# An antibody Fv against a Deinococcus cupin domain

The surface that the binder covers on its target, a cupin domain-containing protein from Deinococcus, combines strands with neighbouring loops. It offers exposed loop backbone, a hydrophobic patch bordered by charged side chains, and an acidic tail. All structures and binding outcomes described here come from computation, not experiment.

Target sequence: MPKPEFKVVSAHAFIPPPLPATVQVEQDVLDLPAGICTGFHHHGGSGIETVLTGEVIVETRATATTPASSKTYKAGEAYVYPAGDVHNFCNMTTLPASYTAVLLLPNGAAPTTPDE

Starting Fv sequence: VH: EVQLVQSGAEVKKPGSSVKVSCKASGYIDTNLYIHWVRQAPGQGLEWIGYIQVSSGKTKYAQKFQGRVTLTSDKSTSTAYMELSSLRSEDTAVYYCARLNRQKRALDVWGQGTTVTVSS VL: DIQMTQSPSSLSASVGDRVTITCRASEHIDFMLSWYQQKPGKVPKLLIYNAKFLYEGVPSRFSGSGSGTDFTLTISSLQPEDVATYYCQHRFDGTYTFGQGTRLEIK

Here is the predicted structure of the unmutated complex.
Amino acid sequence: MPKPEFKVVSAHAFIPPPLPATVQVEQDVLDLPAGICTGFHHHGGSGIETVLTGEVIVETRATATTPASSKTYKAGEAYVYPAGDVHNFCNMTTLPASYTAVLLLPNGAAPTTPDE
Amino acid sequence: EVQLVQSGAEVKKPGSSVKVSCKASGYIDTNLYIHWVRQAPGQGLEWIGYIQVSSGKTKYAQKFQGRVTLTSDKSTSTAYMELSSLRSEDTAVYYCARLNRQKRALDVWGQGTTVTVSS
Amino acid sequence: DIQMTQSPSSLSASVGDRVTITCRASEHIDFMLSWYQQKPGKVPKLLIYNAKFLYEGVPSRFSGSGSGTDFTLTISSLQPEDVATYYCQHRFDGTYTFGQGTRLEIK
Repeated sequence: MPKPEFKVVSAHAFIPPPLPATVQVEQDVLDLPAGICTGFHHHGGSGIETVLTGEVIVETRATATTPASSKTYKAGEAYVYPAGDVHNFCNMTTLPASYTAVLLLPNGAAPTTPDE
Repeated sequence: EVQLVQSGAEVKKPGSSVKVSCKASGYIDTNLYIHWVRQAPGQGLEWIGYIQVSSGKTKYAQKFQGRVTLTSDKSTSTAYMELSSLRSEDTAVYYCARLNRQKRALDVWGQGTTVTVSS
Repeated sequence: DIQMTQSPSSLSASVGDRVTITCRASEHIDFMLSWYQQKPGKVPKLLIYNAKFLYEGVPSRFSGSGSGTDFTLTISSLQPEDVATYYCQHRFDGTYTFGQGTRLEIK
């Protein structure tokens, strides 16, 4: 049997763009059932979303400087994005998935806005 | 349970316009997206575009860009499709359908509106 | 634009047969495909979403498979009420183009 020990399972950091003196930090824990997507949306602030269990596919829309993408994130991996990044999270496995989201919202910024 | 009810059949002359309505009722979240799909007699389904009812944001299939206009009235949860410069090839049944944003598919369909374009 | 090509364009099969209908995308679309059934004189009805997930209320004899460019709708044991035209639809890049349809008849 392996010995009990503390260890860091995953750790992520990012440098946001300049923020106002006061920001709201929002943290969510999200459940994503098998076969379900969030729908395309964006956030009024930059953020990071870390997969806790299962797998999540992140779809992004093409921009003037980047092509559309689709990438799988497994438990412990994170997707980091600027404000306005249009993305869709999907669980294409047969098991439930979960993830956290941490958003840095400038004053008055909408947390989430749908984009289809 | 969401239901979509469309306006009645239209008979139009070439060169005119038609405006079809699609009213959503039942349980409706704030992110209602209505797609428009047409089907000419004996032909397949053809996607026209969609509208996000609360914001008025639209996307059009390239074939219809410039001839179709999608609008909405969020207070009545109603979407409208207007097709201009009608030709005989526009004779079709026009459907509206709700996008299930989580399943990413059109899961609720209106009854269809027959538009006949003839001289 | 991404084109969706269905095969065959039409087919006849007997009750109880295993029926397979294919859909090919001109570009890689991952899992971003749905299947619809349209019975004669009826509005279309969702069968399969995200390539392989069965929509609620759809009989378990229907299944979907594939990813990337090649997708298959299967009816494990054809029933008389399955007489319909079947359409695939992609949703890649925010456009929602249908295949040309496959007409299925009972022999």

Numbering is sequential along each chain and follows no antibody scheme. Binder residues are marked heavy or light, and all others belong to the target. Each variant is compared with the parent sequence, the best design up to that point.

In the starting model, heavy CDR-H3 lies along the target loop from Ile36 to Phe40, and all the heavy CDRs reach the tail at Pro114 or Glu116. Light CDR-L1 and CDR-L2 cover the patch formed by Ile57, Cys90 and Met92, while light Arg91 makes a salt bridge with the adjacent Glu59.

## The Gly35 to Phe40 loop and the tail

Once light tyrosine 49 is changed to lysine, the binder is predicted to hold the target far more loosely. Light Tyr49, a framework residue, only grazes Gly35, yet with lysine the complex cannot be modelled reliably. So slight a contact does not explain so large a loss, and the tyrosine stays.

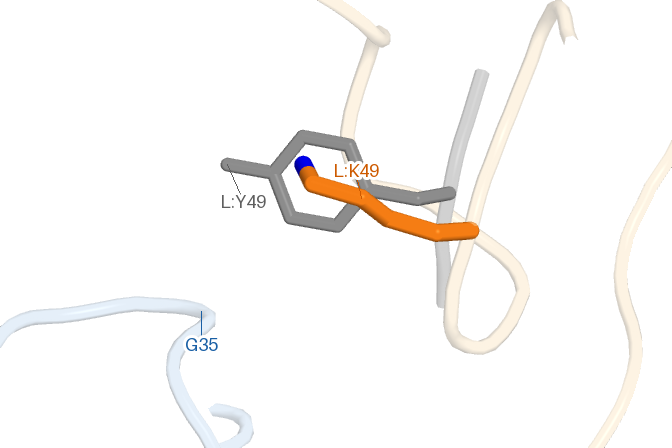
Light tyrosine 49 to lysine beside Gly35, with the old side chain in gray, the new one in orange and the target in blue. In every panel, a dashed line is a polar contact in that particular model; a bond that most other predictions lack is treated as absent in the text.

For heavy glutamine 52 to asparagine, the predicted effect on binding is neutral. The CDR-H2 glutamine brushes Pro114, whereas the shorter asparagine makes no lasting contact. The salt bridge between heavy Arg101 and Glu116 also disappears, which suggests that this pairing is dispensable. The parent sequence is retained.

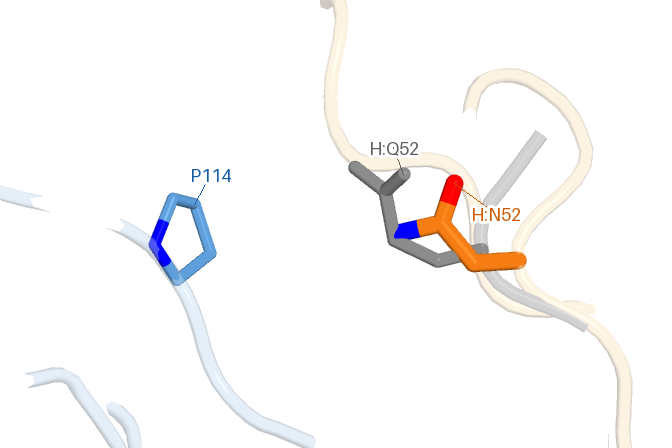
Heavy glutamine 52 to asparagine, with target Pro114.

Changing heavy arginine 101 to aspartate is a computed loss for binding. In CDR-H3, the arginine rests against Gly39, hydrogen-bonds to the Phe40 backbone and pairs with Glu116. Aspartate merely skims Cys37 through Phe40. Heavy Leu99 also loses Glu116, although heavy Tyr33 gains a hydrogen bond to the Asp115 backbone. A short acidic side chain probably lacks both the reach and the donor groups that suit this loop, and the edit is dropped.

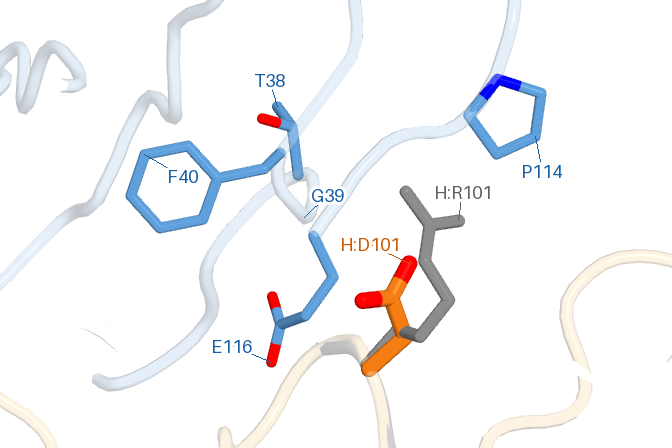
Heavy arginine 101 to aspartate, with target Gly39, Phe40 and Glu116.

## The hydrophobic patch and its rim

The complex bearing light phenylalanine 53 to histidine is expected to be far looser than that of the parent sequence. The CDR-L2 phenylalanine lies against Gly35 and Met92, a surface that plausibly suits a nonpolar ring better than a polar one. The variant yields no trustworthy bound structure to confirm this, and it is discarded.

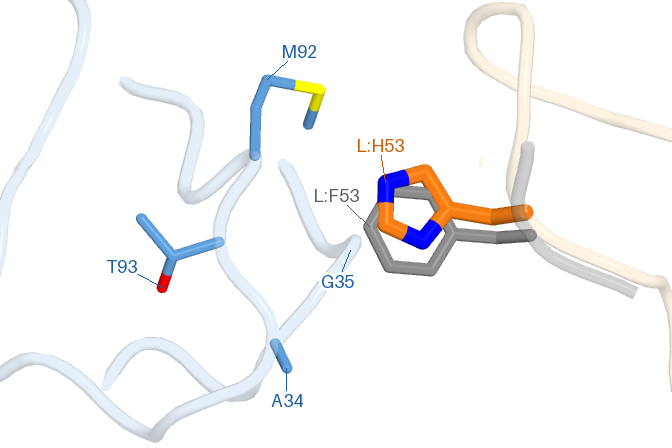
Light phenylalanine 53 to histidine, with target Ala34, Gly35, Met92 and Thr93.

Once light methionine 32 is changed to glycine, the modelled binder grips the target more tightly. The CDR-L1 methionine presses on Glu59, while glycine has no persistent contact, and light Asp30 now sits close to the like-charged Glu59. These contacts do not explain the gain, though removing the side chain may relieve crowding or let the loop settle differently. This variant becomes the parent sequence.

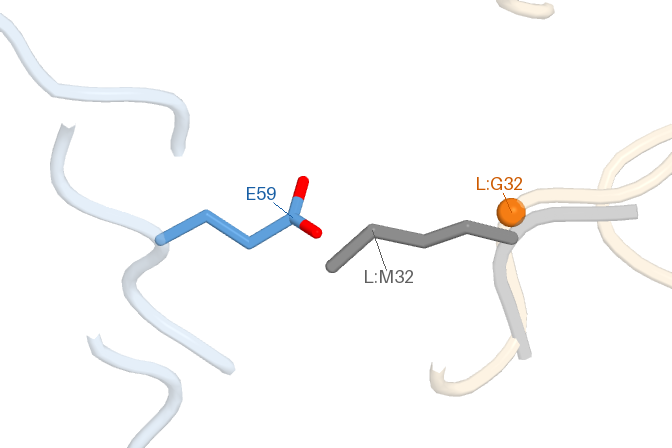
Light methionine 32 to glycine, with target Glu59.

For light phenylalanine 31 to isoleucine, light asparagine 50 to methionine and light phenylalanine 53 to histidine together, the computed binding outlook is negative. Light Ile31 keeps the ring's partners, Ile57, Glu59, Cys90 and Met92. Light Met50 covers Gly35, Cys37 and Met92 but forfeits the asparagine's hydrogen bond to the Gly35 backbone. Light His53 stays on Gly35 and trades packing against Met92 for a hydrogen bond to its backbone. Elsewhere, heavy Gln102 gains packing against Cys37, light Arg91 gains Phe40, and light Asp30 no longer crowds Glu59. The loss cannot be assigned to any one edit, and none is kept.

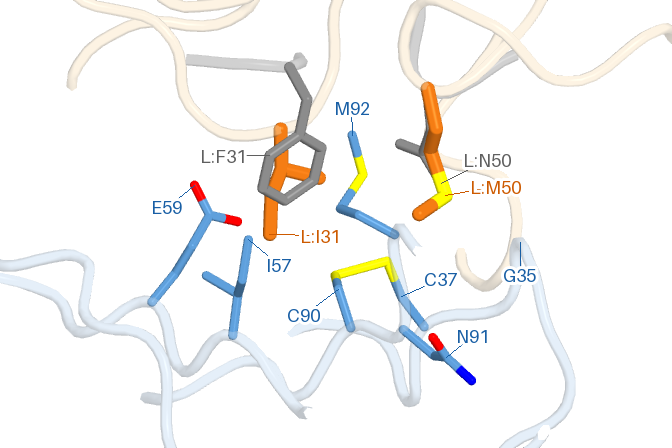
Light phenylalanine 31 to isoleucine and light asparagine 50 to methionine, with target Gly35, Ile57, Cys90 and Met92.

Changing light glycine 94 to alanine is predicted to be binding-neutral. Both residues make only glancing contact with Arg61 and Glu116, so the added methyl group in CDR-L3 seems to find neither a pocket nor an obstacle. The glycine remains.

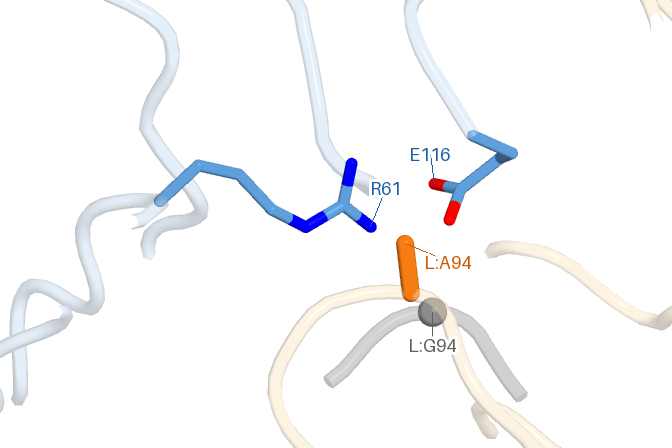
Light glycine 94 to alanine, with target Arg61 and Glu116.

## The surfaces beneath CDR-H3 and CDR-L1

The complex bearing heavy arginine 104 to methionine is predicted to be tighter than that of the parent sequence. The arginine leans on Cys37 and forms a salt bridge with Glu116, whereas methionine keeps Cys37 and adds Phe40. Heavy Arg101 gains a main-chain hydrogen bond with Gly39, and heavy Lys103 leaves Ile36. A flexible nonpolar side chain against cysteine and phenylalanine is apparently worth more here than the charge pair. The edit is carried forward.

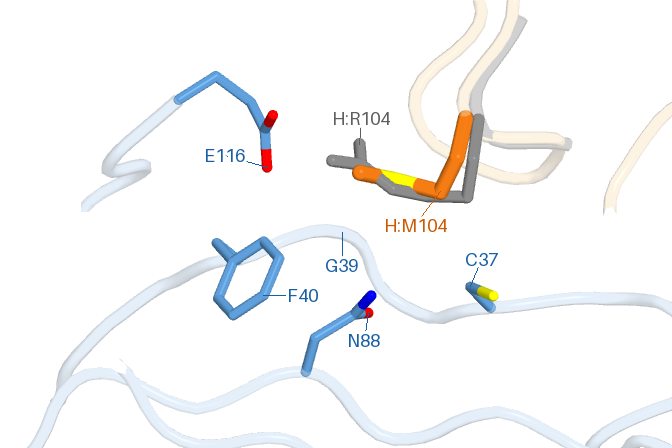
Heavy arginine 104 to methionine, with target Cys37, Phe40 and Glu116.

Once light phenylalanine 31 is changed to tryptophan, the binder is expected to bind more loosely. Phenylalanine spans Ile57, Glu59, Cys90 and Met92, but tryptophan retains only Ile57 and Met92, and heavy Arg101 loses its packing against Pro114. The larger ring probably cannot seat as fully on the patch, and the edit is rejected.

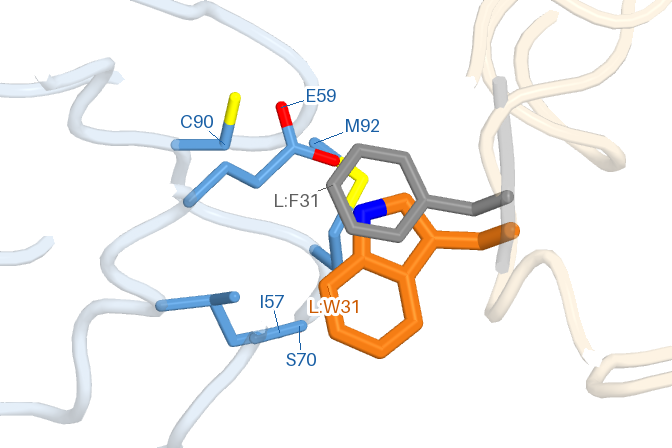
Light phenylalanine 31 to tryptophan, with target Ile57, Glu59, Cys90 and Met92.

For heavy glutamine 102 to tryptophan, the predicted outlook for binding is negative. Both residues lie against Ile36 and share a main-chain hydrogen bond with Cys37. The bulkier side chain gains no new partner, and the contacts leave the loss unexplained. Glutamine is kept.

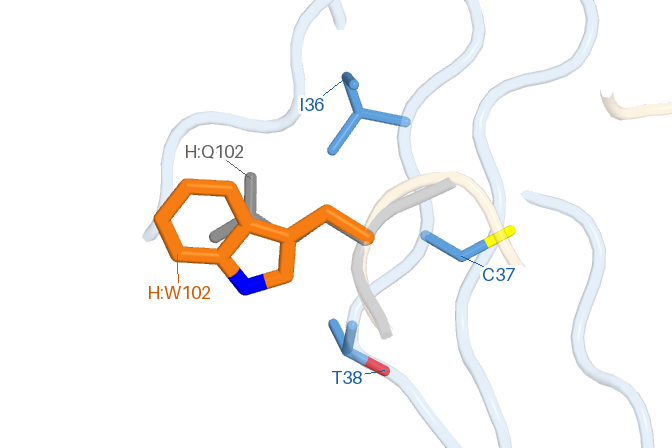
Heavy glutamine 102 to tryptophan, with target Ile36, Cys37 and Thr38.

Changing light aspartate 30 to serine is computed to be binding-neutral. Serine preserves the hydrogen bond to Ser70 and removes the negative charge near Glu59. Any benefit may be offset at the tail, where heavy Tyr33 loses a hydrogen bond to the Glu116 backbone and heavy Arg101 loses Pro114. The parent sequence stands.

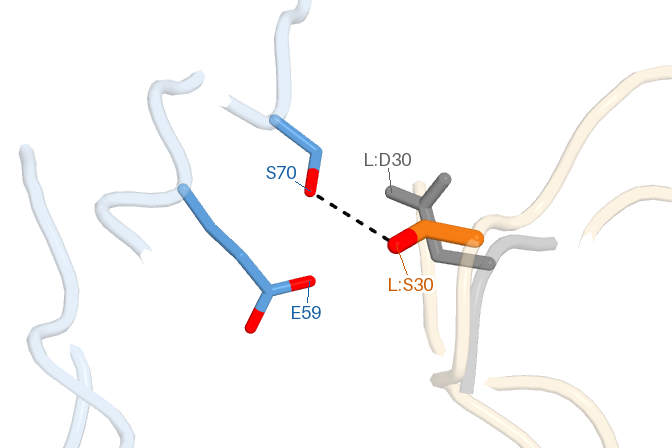
Light aspartate 30 to serine, with target Glu59 and Ser70.

## Around Glu59, Arg61 and Glu116

The complex bearing heavy leucine 99 to arginine, heavy arginine 101 to tyrosine and light arginine 91 to glutamate is modelled as far looser. Heavy Arg99 turns packing against Glu116 into a salt bridge. Heavy Tyr101 lies on Thr38 and Gly39 but gives up Pro114 and the hydrogen bonds to Gly39 and Phe40. In CDR-L3, light Glu91 pairs with Arg61 where the arginine pairs with Glu59. Heavy Met104 loses Phe40, while heavy Lys103 regains Ile36. The new salt bridges seem not to repay what is lost, although the edits cannot be judged separately. All are dropped.

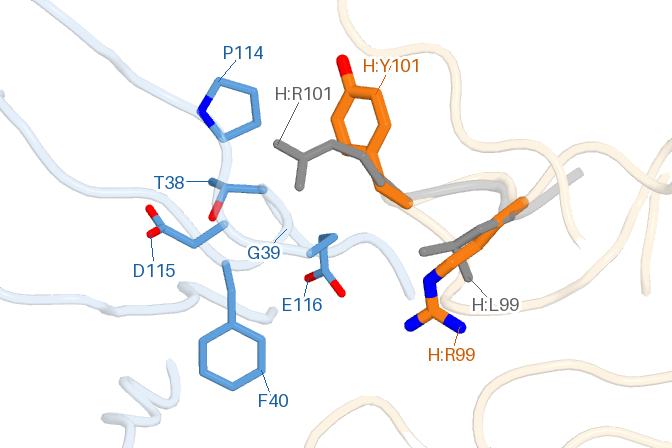
Heavy arginine 101 to tyrosine and heavy leucine 99 to arginine, with target Thr38 to Phe40 and Pro114 to Glu116.

Once light aspartate 30 to glutamine, light tyrosine 49 to threonine and light arginine 91 to histidine are combined, predicted binding is far weaker. Light Gln30 touches Ser70 without the hydrogen bond, and light Thr49 loses the tyrosine's faint contact with Gly35 and Ile36. Light His91 abandons the Glu59 salt bridge and only grazes Arg61. The light Phe92 backbone gains a hydrogen bond to Arg61, but heavy Tyr33 and light Asn50 lose theirs to the backbones of Glu116 and Gly35. Either the missing salt bridge or the missing framework ring could contribute, and the variant is set aside.

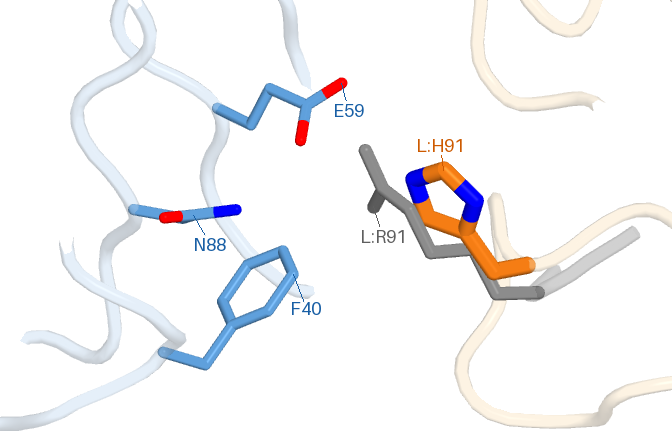
Light arginine 91 to histidine, with target Phe40, Glu59 and Asn88.

For heavy threonine 30 to alanine, heavy tyrosine 33 to phenylalanine and light threonine 95 to leucine, the computed binding outlook is positive. Heavy position 30 in CDR-H1 and light position 95 in CDR-L3 make no sustained target contact before or after. Heavy Phe33 lacks the tyrosine's hydrogen bond to the Glu116 backbone but extends its packing from Pro114 and Glu116 to Asp115. Light Asp93 gains a salt bridge and a backbone hydrogen bond with Arg61. Light Asp30 no longer crowds Glu59, though heavy Lys59 approaches the like-charged Arg61. The gain may be partly indirect, and no single edit can be credited. All three enter the parent sequence.

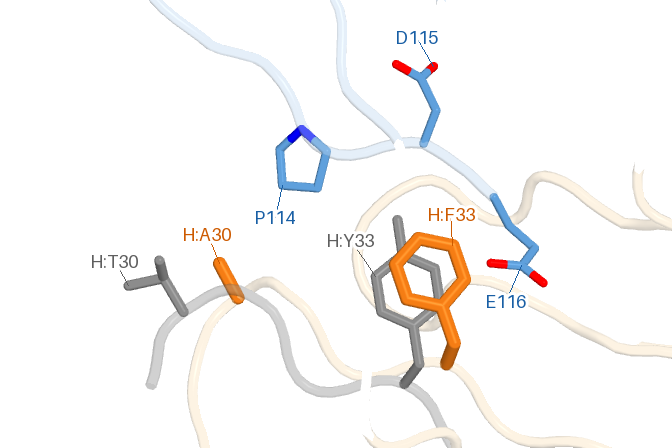
Heavy tyrosine 33 to phenylalanine and heavy threonine 30 to alanine, with target Pro114, Asp115 and Glu116.

Changing light phenylalanine 92 to serine is expected to leave binding about the same. The CDR-L3 ring rests on Ala68, while serine has no stable partner. Light Asp93 loses both bonds to Arg61, and heavy Lys59 is no longer close to that residue. These effects may cancel, or the Arg61 contacts may matter little. The edit is not adopted.

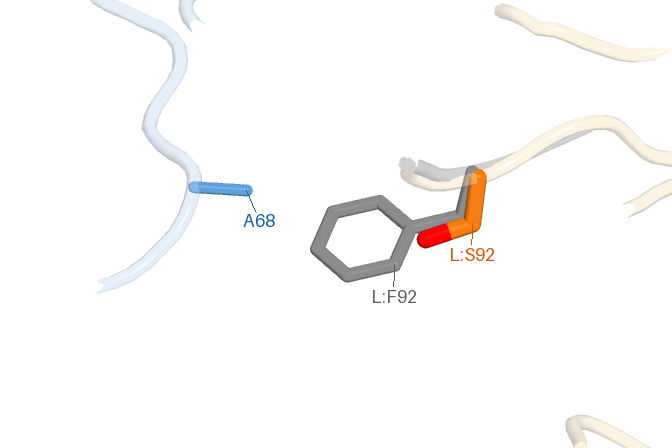
Light phenylalanine 92 to serine, with target Ala68.

## The interface as a whole

The best design carries light methionine 32 to glycine, heavy arginine 104 to methionine, heavy threonine 30 to alanine, heavy tyrosine 33 to phenylalanine and light threonine 95 to leucine. Its predicted binding is far better than that of the starting design, and its interface is modelled with confidence.

Final Fv sequence: VH: EVQLVQSGAEVKKPGSSVKVSCKASGYIDANLFIHWVRQAPGQGLEWIGYIQVSSGKTKYAQKFQGRVTLTSDKSTSTAYMELSSLRSEDTAVYYCARLNRQKMALDVWGQGTTVTVSS VL: DIQMTQSPSSLSASVGDRVTITCRASEHIDFGLSWYQQKPGKVPKLLIYNAKFLYEGVPSRFSGSGSGTDFTLTISSLQPEDVATYYCQHRFDGLYTFGQGTRLEIK

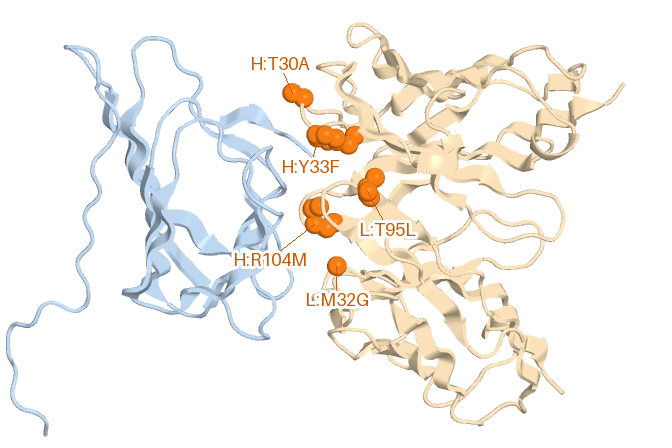
The whole final complex, with the target in pale blue, the binder in pale orange and the side chains that differ from the start as orange spheres.

Along the Gly35 to Phe40 loop, the predictions favor hydrogen bonds to the target backbone, supplied by heavy Arg101, heavy Gln102 and light Asn50, with a nonpolar methionine at heavy 104 against Cys37 and Phe40. Around Met92 they favor phenylalanine at light 31 and light 53, with glycine at light 32 and tyrosine retained at light 49. The favored design also pairs light Arg91 with Glu59 and lays heavy Phe33 along the tail, although neither position is varied alone.

The predictions argue against aspartate at heavy 101, lysine at light 49, histidine at light 53, and tryptophan at light 31 or heavy 102. Heavy 52 and light 30, 92 and 94 tolerate the single edits tried. Overall, a close nonpolar fit and backbone hydrogen bonds along the loop appear to count for more than salt bridges to Glu116.